The target is a DUF1398 family protein from Bacillaceae.

Target sequence: MLDELSQRGINEYEIEVATGQATYKGVYKEFKTDSQVNLVVSDNFNRKKVLAAIANISLPFLAFLQEIAEAGIVSYRVLIQEKKVLYLGARGEEIEEQLKI

Starting antibody Fv, numbered sequentially along each chain: VH: DVQLQESGPSLVKPSQTLSLTCSVTGDSITRNYWSWIRKFPGNRLEYMGFVRSSGRAEYNPSLKSRISITRDTSKNQYYLDLNSVTTEDTATYYCANRPLDYWGQGTLVTVSA VL: DIVLTQSPATLSVTPGNSVSLSCRASQSLSDLLHWYQQKSHESPRLLIKYASFRMSGIPSRFSGSGSGTDFTLSINSVETEDFGMYFCQQGIKQLYTFGGGTKLEIK

Nothing here comes from a binding experiment: every structure and every outcome is a prediction.

## Trial 1: Light 92

We begin with tyrosine in place of light Ile92, a CDR-L3 residue that rests against the target's Val37. Predicted binding is greatly reduced, so the starting design remains our reference, the best design so far. The variant has no reliable pose for us to inspect, but an aromatic ring may be too bulky for this spot.

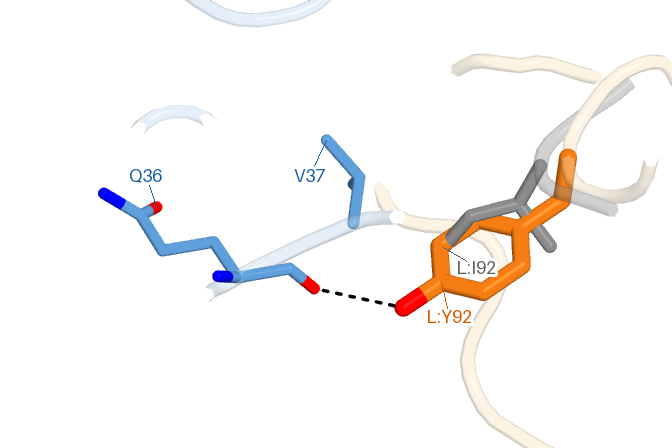
Tyrosine in place of light Ile92 near Gln36 and Val37, with the old side chain gray, the new one orange and target residues blue. In every panel, a dashed line is a polar contact in that particular model; the discussion ignores those that don't recur across predictions.

## Trial 2: Heavy 33, 50 and 54

Three substitutions come together on the heavy chain: histidine in place of Tyr33, glutamine in place of Phe50 and aspartate in place of Ser54. Tyr33, in CDR-H1, lies against target Val40 and Ser42 and hydrogen-bonds to the backbone of Val41 and Asp43. In CDR-H2, Phe50 also meets target Val40, while Ser54 only grazes Asp43.

The combination is predicted to be very harmful, and its placement on the target is uncertain. Stripping hydrophobic cover from Val40 is a plausible cause, though we cannot blame any single substitution.

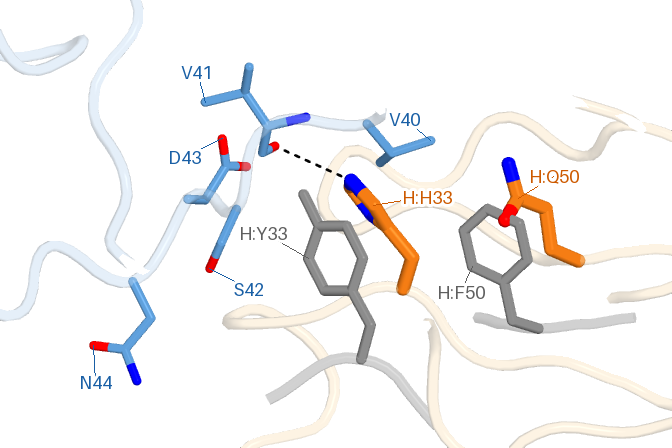
Histidine in place of heavy Tyr33 and glutamine in place of heavy Phe50, beside target Val40 through Asn44.

## Trial 3: Heavy 33

Now take just arginine in place of heavy Tyr33, the ring lying along target Val40 to Asp43. This variant badly underperforms in silico and yields no dependable pose. Arginine can donate hydrogen bonds, but its flexible, charged side chain probably cannot replace a ring that both packs and holds a hydroxyl in position.

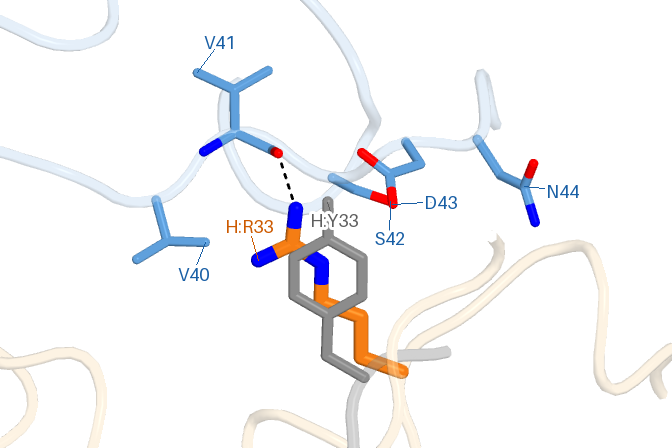
Arginine in place of heavy Tyr33, with target Val40 through Asn44.

## Trial 4: Light 50

In CDR-L2, we have lysine in place of light Tyr50. The tyrosine nestles against target Leu59, Ala63, Gln66 and Glu67, a mostly helical surface, and hydrogen-bonds to Glu67.

Predicted binding is sharply reduced, and no clear pose emerges. A positive charge looks attractive beside a glutamate, but it apparently cannot make up for the ring's broad contact.

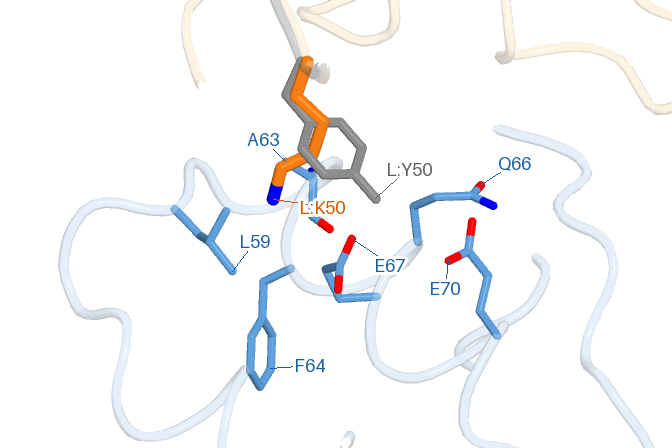
Lysine in place of light Tyr50, laid onto the reference pose near target Leu59, Ala63, Gln66 and Glu67.

## Trial 5: Light 50

What about methionine in place of light Tyr50, facing that same patch from target Leu59 to Glu67? The substitution is predicted to be highly harmful, with no trustworthy pose. Hydrophobic character alone seems insufficient, since methionine has neither the flat face nor the hydroxyl of tyrosine.

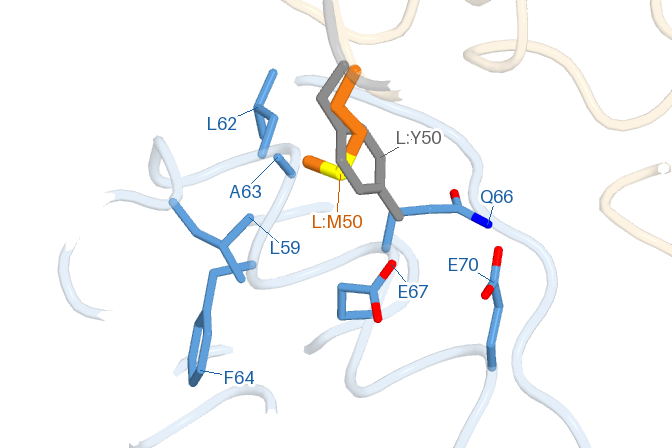
Methionine in place of light Tyr50, overlaid on the reference pose beside target Leu59, Ala63, Gln66 and Glu67.

## Trial 6: Light 50

Next is glutamate in place of light Tyr50, the hydrogen-bond partner of target Glu67. In silico, it underperforms by a wide margin and cannot be placed reliably. Besides removing the ring, it would put negative charge near target Glu67 and Glu70, which may add repulsion.

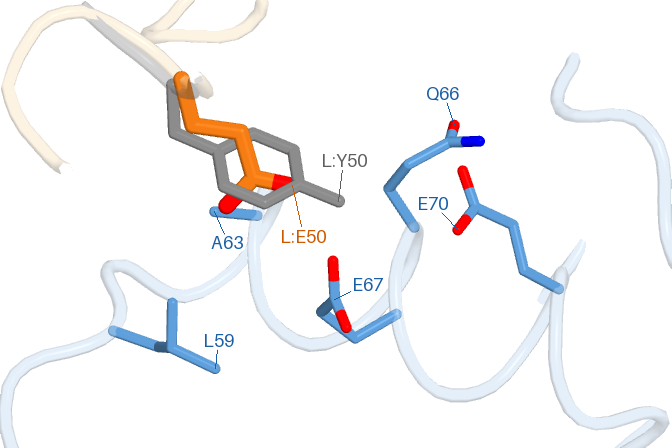
Glutamate in place of light Tyr50, superimposed on the reference pose near target Leu59, Ala63, Glu67 and Glu70.

## Trial 7: Light 31

We move to CDR-L1, with valine in place of light Asp31, which sits against target Pro60. Predicted binding is improved, and this design becomes the reference.

Valine touches the same proline, so the partner has not changed. The likely gain is a better chemical match: proline's ring is nonpolar, and valine can cover it without the cost of pulling water away from a charge.

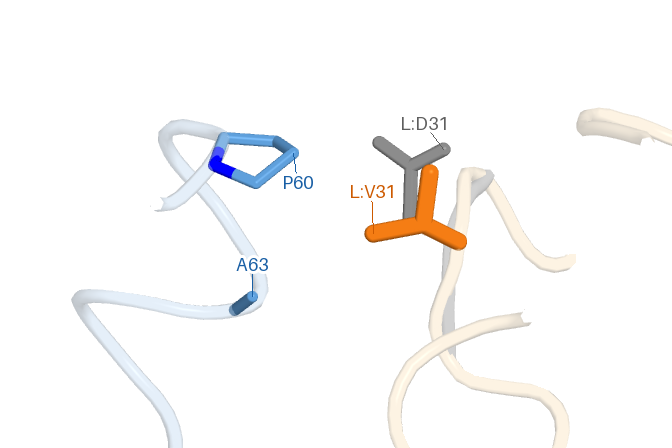
Valine in place of light Asp31, with target Pro60 and Ala63.

## Trial 8: Heavy 50 and light 50

This trial pairs valine in place of heavy Phe50, which contacts target Val40, with histidine in place of light Tyr50, which lies on the helix around target Ala63 and Glu67.

Together they are predicted to be severely harmful, leaving the pose unresolved. Both side chains shrink, so either site could be losing packing, and we cannot judge histidine separately.

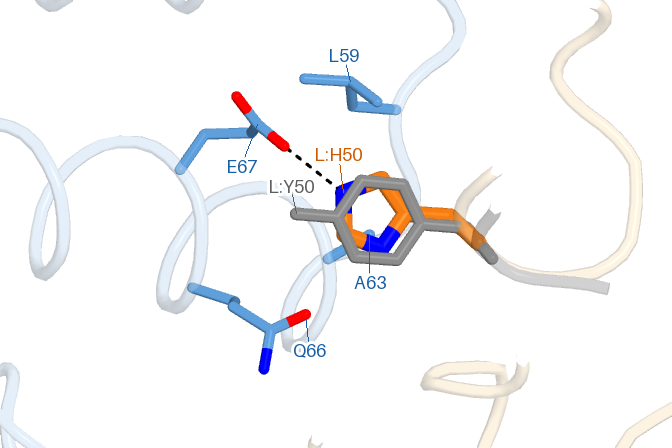
Histidine in place of light Tyr50, with target Leu59, Ala63, Gln66 and Glu67.

## Trial 9: Heavy 30

Consider glutamate in place of heavy Thr30, a CDR-H1 residue whose backbone hydrogen-bonds to target Asn44. Predicted binding is essentially unchanged, and the reference keeps threonine. Glutamate makes the same bond, which probably explains the tolerance: a main-chain contact can survive a change of side chain.

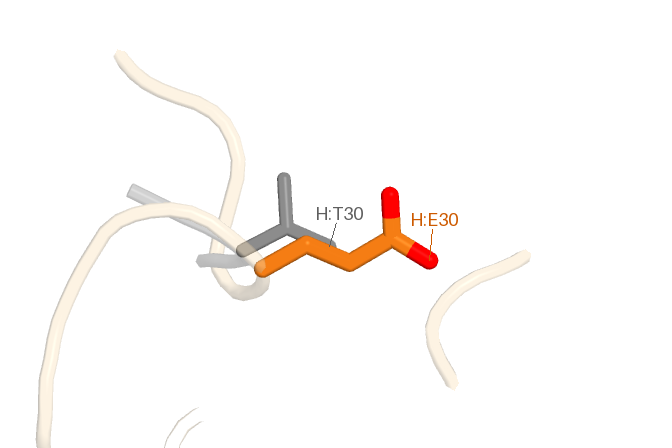
Glutamate in place of heavy Thr30, with no target residue near enough to be drawn.

## Trial 10: Light 30

Here we have aspartate in place of light Ser30, which only brushes target Leu62 from CDR-L1. The variant outperforms the reference in silico and takes its place.

Aspartate now makes a fuller contact with Leu62. A carboxylate is no natural partner for leucine, so the benefit may come from the added size, although this contact does not fully explain it.

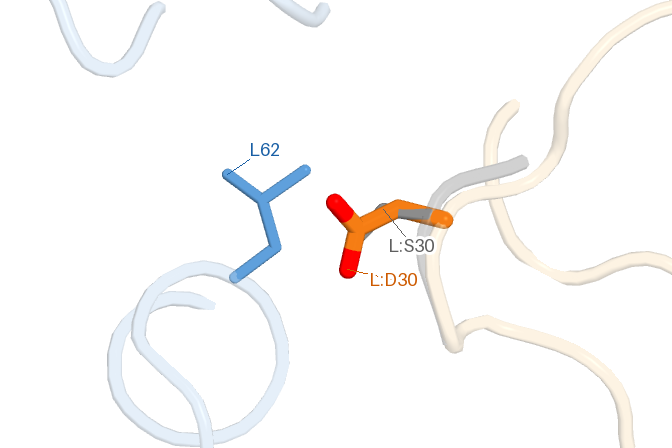
Aspartate in place of light Ser30, next to target Leu62.

## Trial 11: Heavy 31 and 54, light 94

This trial brings asparagine in place of heavy Arg31, alanine in place of heavy Ser54 and arginine in place of light Gln94. The old heavy residues just skim target Asn44 and Asp43, respectively, while Gln94, in CDR-L3, leans on target Val40.

The set is predicted to be helpful, and all three substitutions enter the reference. Light Arg94 keeps the Val40 contact and adds a hydrogen bond to the backbone of target Leu39. The new heavy residues stay peripheral, but heavy Tyr33 gains packing against target Asp43. A closer fit along this loop may be the reason, though the credit cannot be divided.

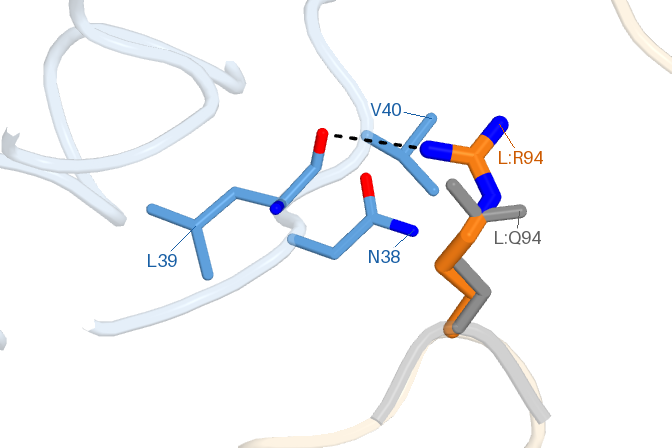
Arginine in place of light Gln94, with target Asn38, Leu39 and Val40.

## Trial 12: Heavy 98

In CDR-H3, we look at lysine in place of heavy Arg98, which presses against target Val40. Predicted binding is reduced, so arginine stays.

Lysine hardly reaches Val40, and heavy Phe50 loses its contact with that valine too. Since the charge is preserved, shape is the likelier issue: arginine's broad, flat end may help enclose the valine.

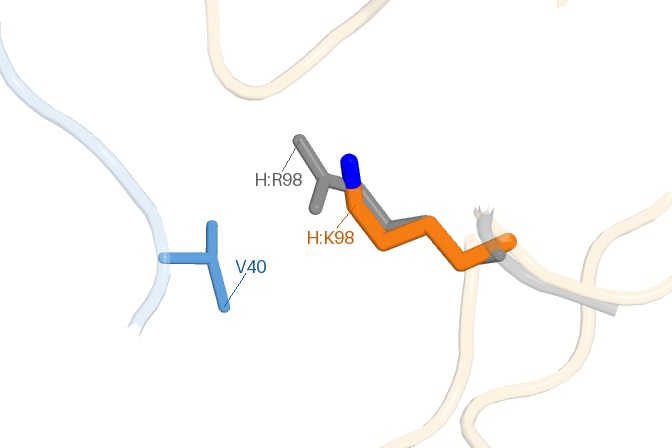
Lysine in place of heavy Arg98, beside target Val40.

## Trial 13: Light 30 and 53

The light chain now carries glutamate in place of Asp30 and tyrosine in place of Phe53. Asp30 touches target Leu62, and Phe53, in CDR-L2, covers target Ser58, Leu59 and Pro60.

The pair underperforms in silico and is dropped. Glutamate still meets Leu62, while tyrosine keeps Leu59 and Pro60 and trades packing at Ser58 for a hydrogen bond to its backbone. These contacts do not explain the loss or tell us which substitution causes it.

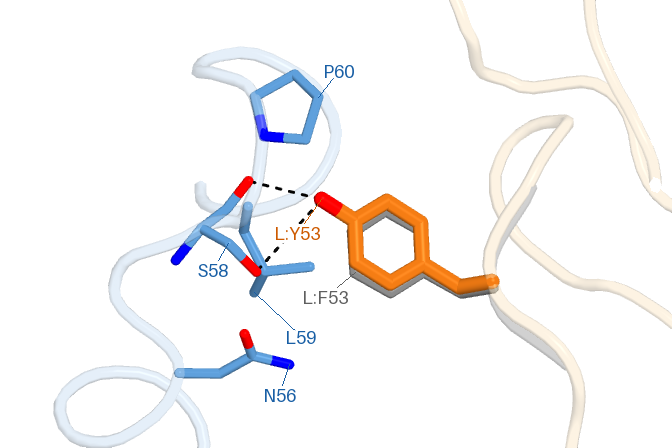
Tyrosine in place of light Phe53, with target Asn56, Ser58, Leu59 and Pro60.

## Trial 14: Light 50

Now comes valine in place of light Tyr50, whose ring spans target Leu59, Ala63, Gln66 and Glu67. Predicted binding is greatly reduced, and there is no convincing pose. Valine is probably too short to cover this patch, and its side chain cannot hydrogen-bond to Glu67. As with the other replacements here, it lacks tyrosine's combination of a broad ring and a polar tip.

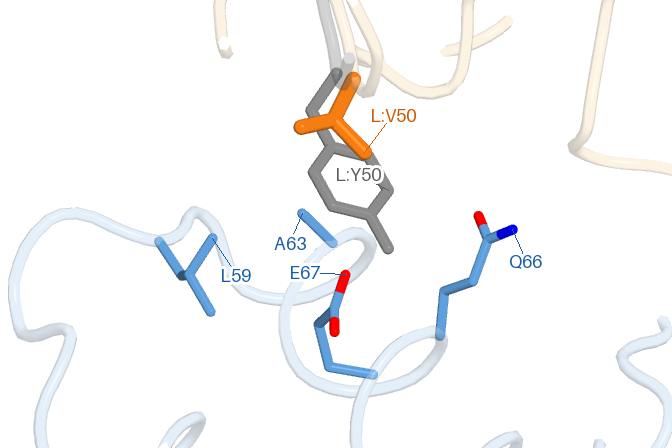
Valine in place of light Tyr50, facing target Leu59, Ala63, Gln66 and Glu67.

## Trial 15: Light 30, 53 and 92

Each light CDR changes here, with proline in place of Asp30, serine in place of Phe53 and asparagine in place of Ile92. On the target, the old residues touch Leu62, the Ser58 to Pro60 stretch and Val37, respectively.

This combination is predicted to be strongly harmful. Proline still meets Leu62, but light Leu32 no longer does, and Ser53 finds no stable contact. Asn92 gives up Val37 and forms a main-chain hydrogen bond with the backbone of target Asn38. Loss of nonpolar packing across these sites is the likely cost.

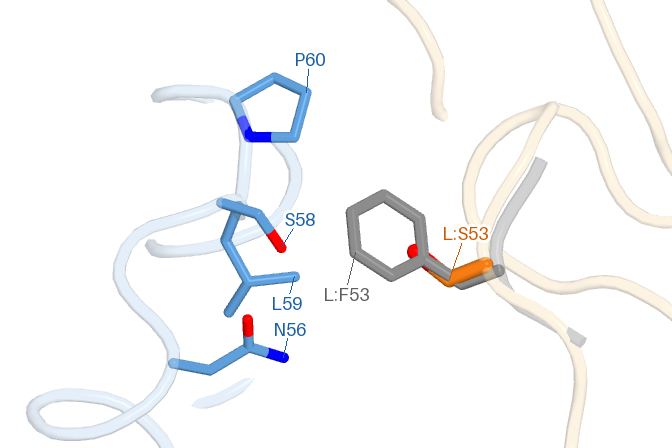
Serine in place of light Phe53, near target Asn56, Ser58, Leu59 and Pro60.

## Trial 16: Heavy 33 and 53, light 91

We next see serine in place of heavy Tyr33, asparagine in place of heavy Ser53 and aspartate in place of light Gly91. Tyr33 packs and hydrogen-bonds along target Val40 to Asp43, Ser53 hydrogen-bonds to target Asn44, and Gly91 scarcely reaches target Gln66.

The variant underperforms severely in silico. Ser33 loses any lasting contact, even as heavy Asn53 keeps the Asn44 bond and, with heavy Ala54, gains hydrogen bonding to Asp43. Light Asp91 bonds to Gln66 but puts its negative charge close to target Glu70. The missing ring, charge repulsion or both may outweigh the new bonds.

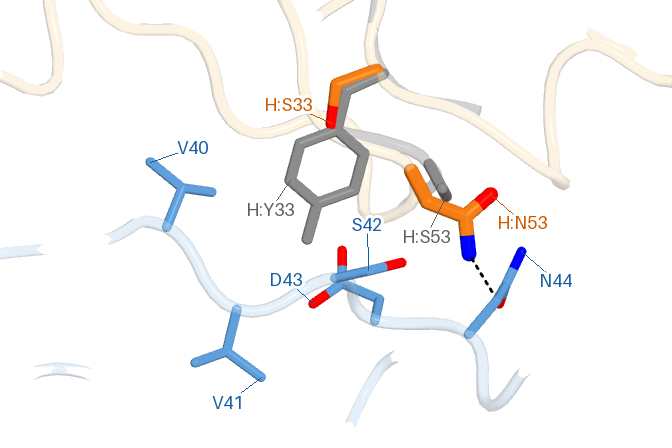
Serine in place of heavy Tyr33 and asparagine in place of heavy Ser53, along target Val40 through Asn44.

## Trial 17: Heavy 98 and light 91

Take phenylalanine in place of heavy Arg98, together with serine in place of light Gly91. The arginine lies against target Val40, and the glycine, in CDR-L3, makes only glancing contact with target Gln66.

Predicted binding is improved, and both substitutions join the reference. Phe98 keeps the Val40 contact, and Ser91 hydrogen-bonds to Gln66. Light Ile92 and Arg94 gain hydrogen bonds to target Asn38, while heavy Tyr33 loses its bond to the Val41 backbone. A flat, nonpolar ring plausibly suits the valine, and serine reaches Gln66 without bringing a charge near Glu70, but neither is tested alone.

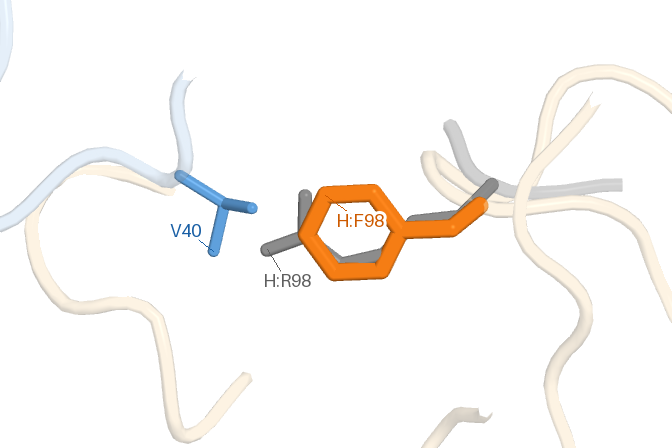
Phenylalanine in place of heavy Arg98, beside target Val40.

## Trial 18: Heavy 53

In CDR-H2, we have threonine in place of heavy Ser53, which hydrogen-bonds to target Asn44. The substitution is predicted to be harmless but brings no clear gain, so serine stays. Threonine preserves the bond and adds packing against Asn44, suggesting that the shared hydroxyl does the work and the extra methyl adds little.

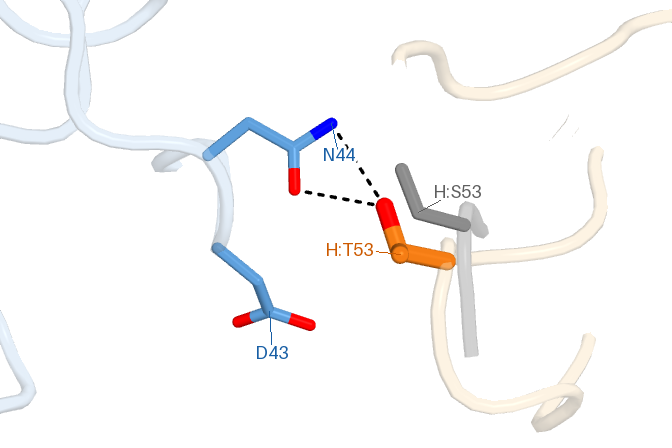
Threonine in place of heavy Ser53, with target Asp43 and Asn44.

## What the predictions favor

The best design overall comes from trial 17, and it far outperforms the starting antibody in silico. It carries the new residues Asn31, Ala54 and Phe98 on the heavy chain, and Asp30, Val31, Ser91 and Arg94 on the light chain.

Final design: VH: DVQLQESGPSLVKPSQTLSLTCSVTGDSITNNYWSWIRKFPGNRLEYMGFVRSAGRAEYNPSLKSRISITRDTSKNQYYLDLNSVTTEDTATYYCANFPLDYWGQGTLVTVSA VL: DIVLTQSPATLSVTPGNSVSLSCRASQSLDVLLHWYQQKSHESPRLLIKYASFRMSGIPSRFSGSGSGTDFTLSINSVETEDFGMYFCQQSIKRLYTFGGGTKLEIK

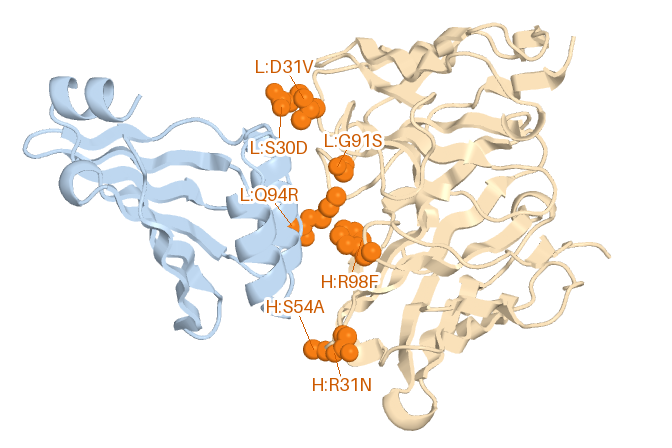
The whole final complex, with the target pale blue, the binder pale orange and the side chains that differ from the start as orange spheres.

So what does this target want? Along its loop from Val37 to Asn44, the predictions favor aromatic rings around Val40, supplied by heavy Tyr33, Phe50 and Phe98. Light Ile92 covers Val37, and light Arg94 offers hydrogen bonds to Asn38 and the Leu39 backbone. Near target Asn44 there is more freedom: heavy 53 accepts serine or threonine, and heavy 30 threonine or glutamate.

On the target's helix and the loop before it, the clearest preference is for tyrosine at light 50. The favored design puts nonpolar light Val31 and Phe53 against Pro60, light Asp30 and Leu32 against Leu62, and a small, neutral hydroxyl at light 91 beside Gln66. Light Lys49 forms salt bridges with Glu67 and Glu70, and heavy Pro99 touches Glu70, though no trial tests either.

The predictions argue against replacing heavy Tyr33 or light Tyr50, and against tyrosine at light 92 or lysine at heavy 98. With less certainty, because the substitutions come in groups, they also discourage shrinking heavy Phe50 or light Phe53 and putting an acid at light 91. Above all, they favor keeping the aromatic packing and adding hydrogen bonds around it.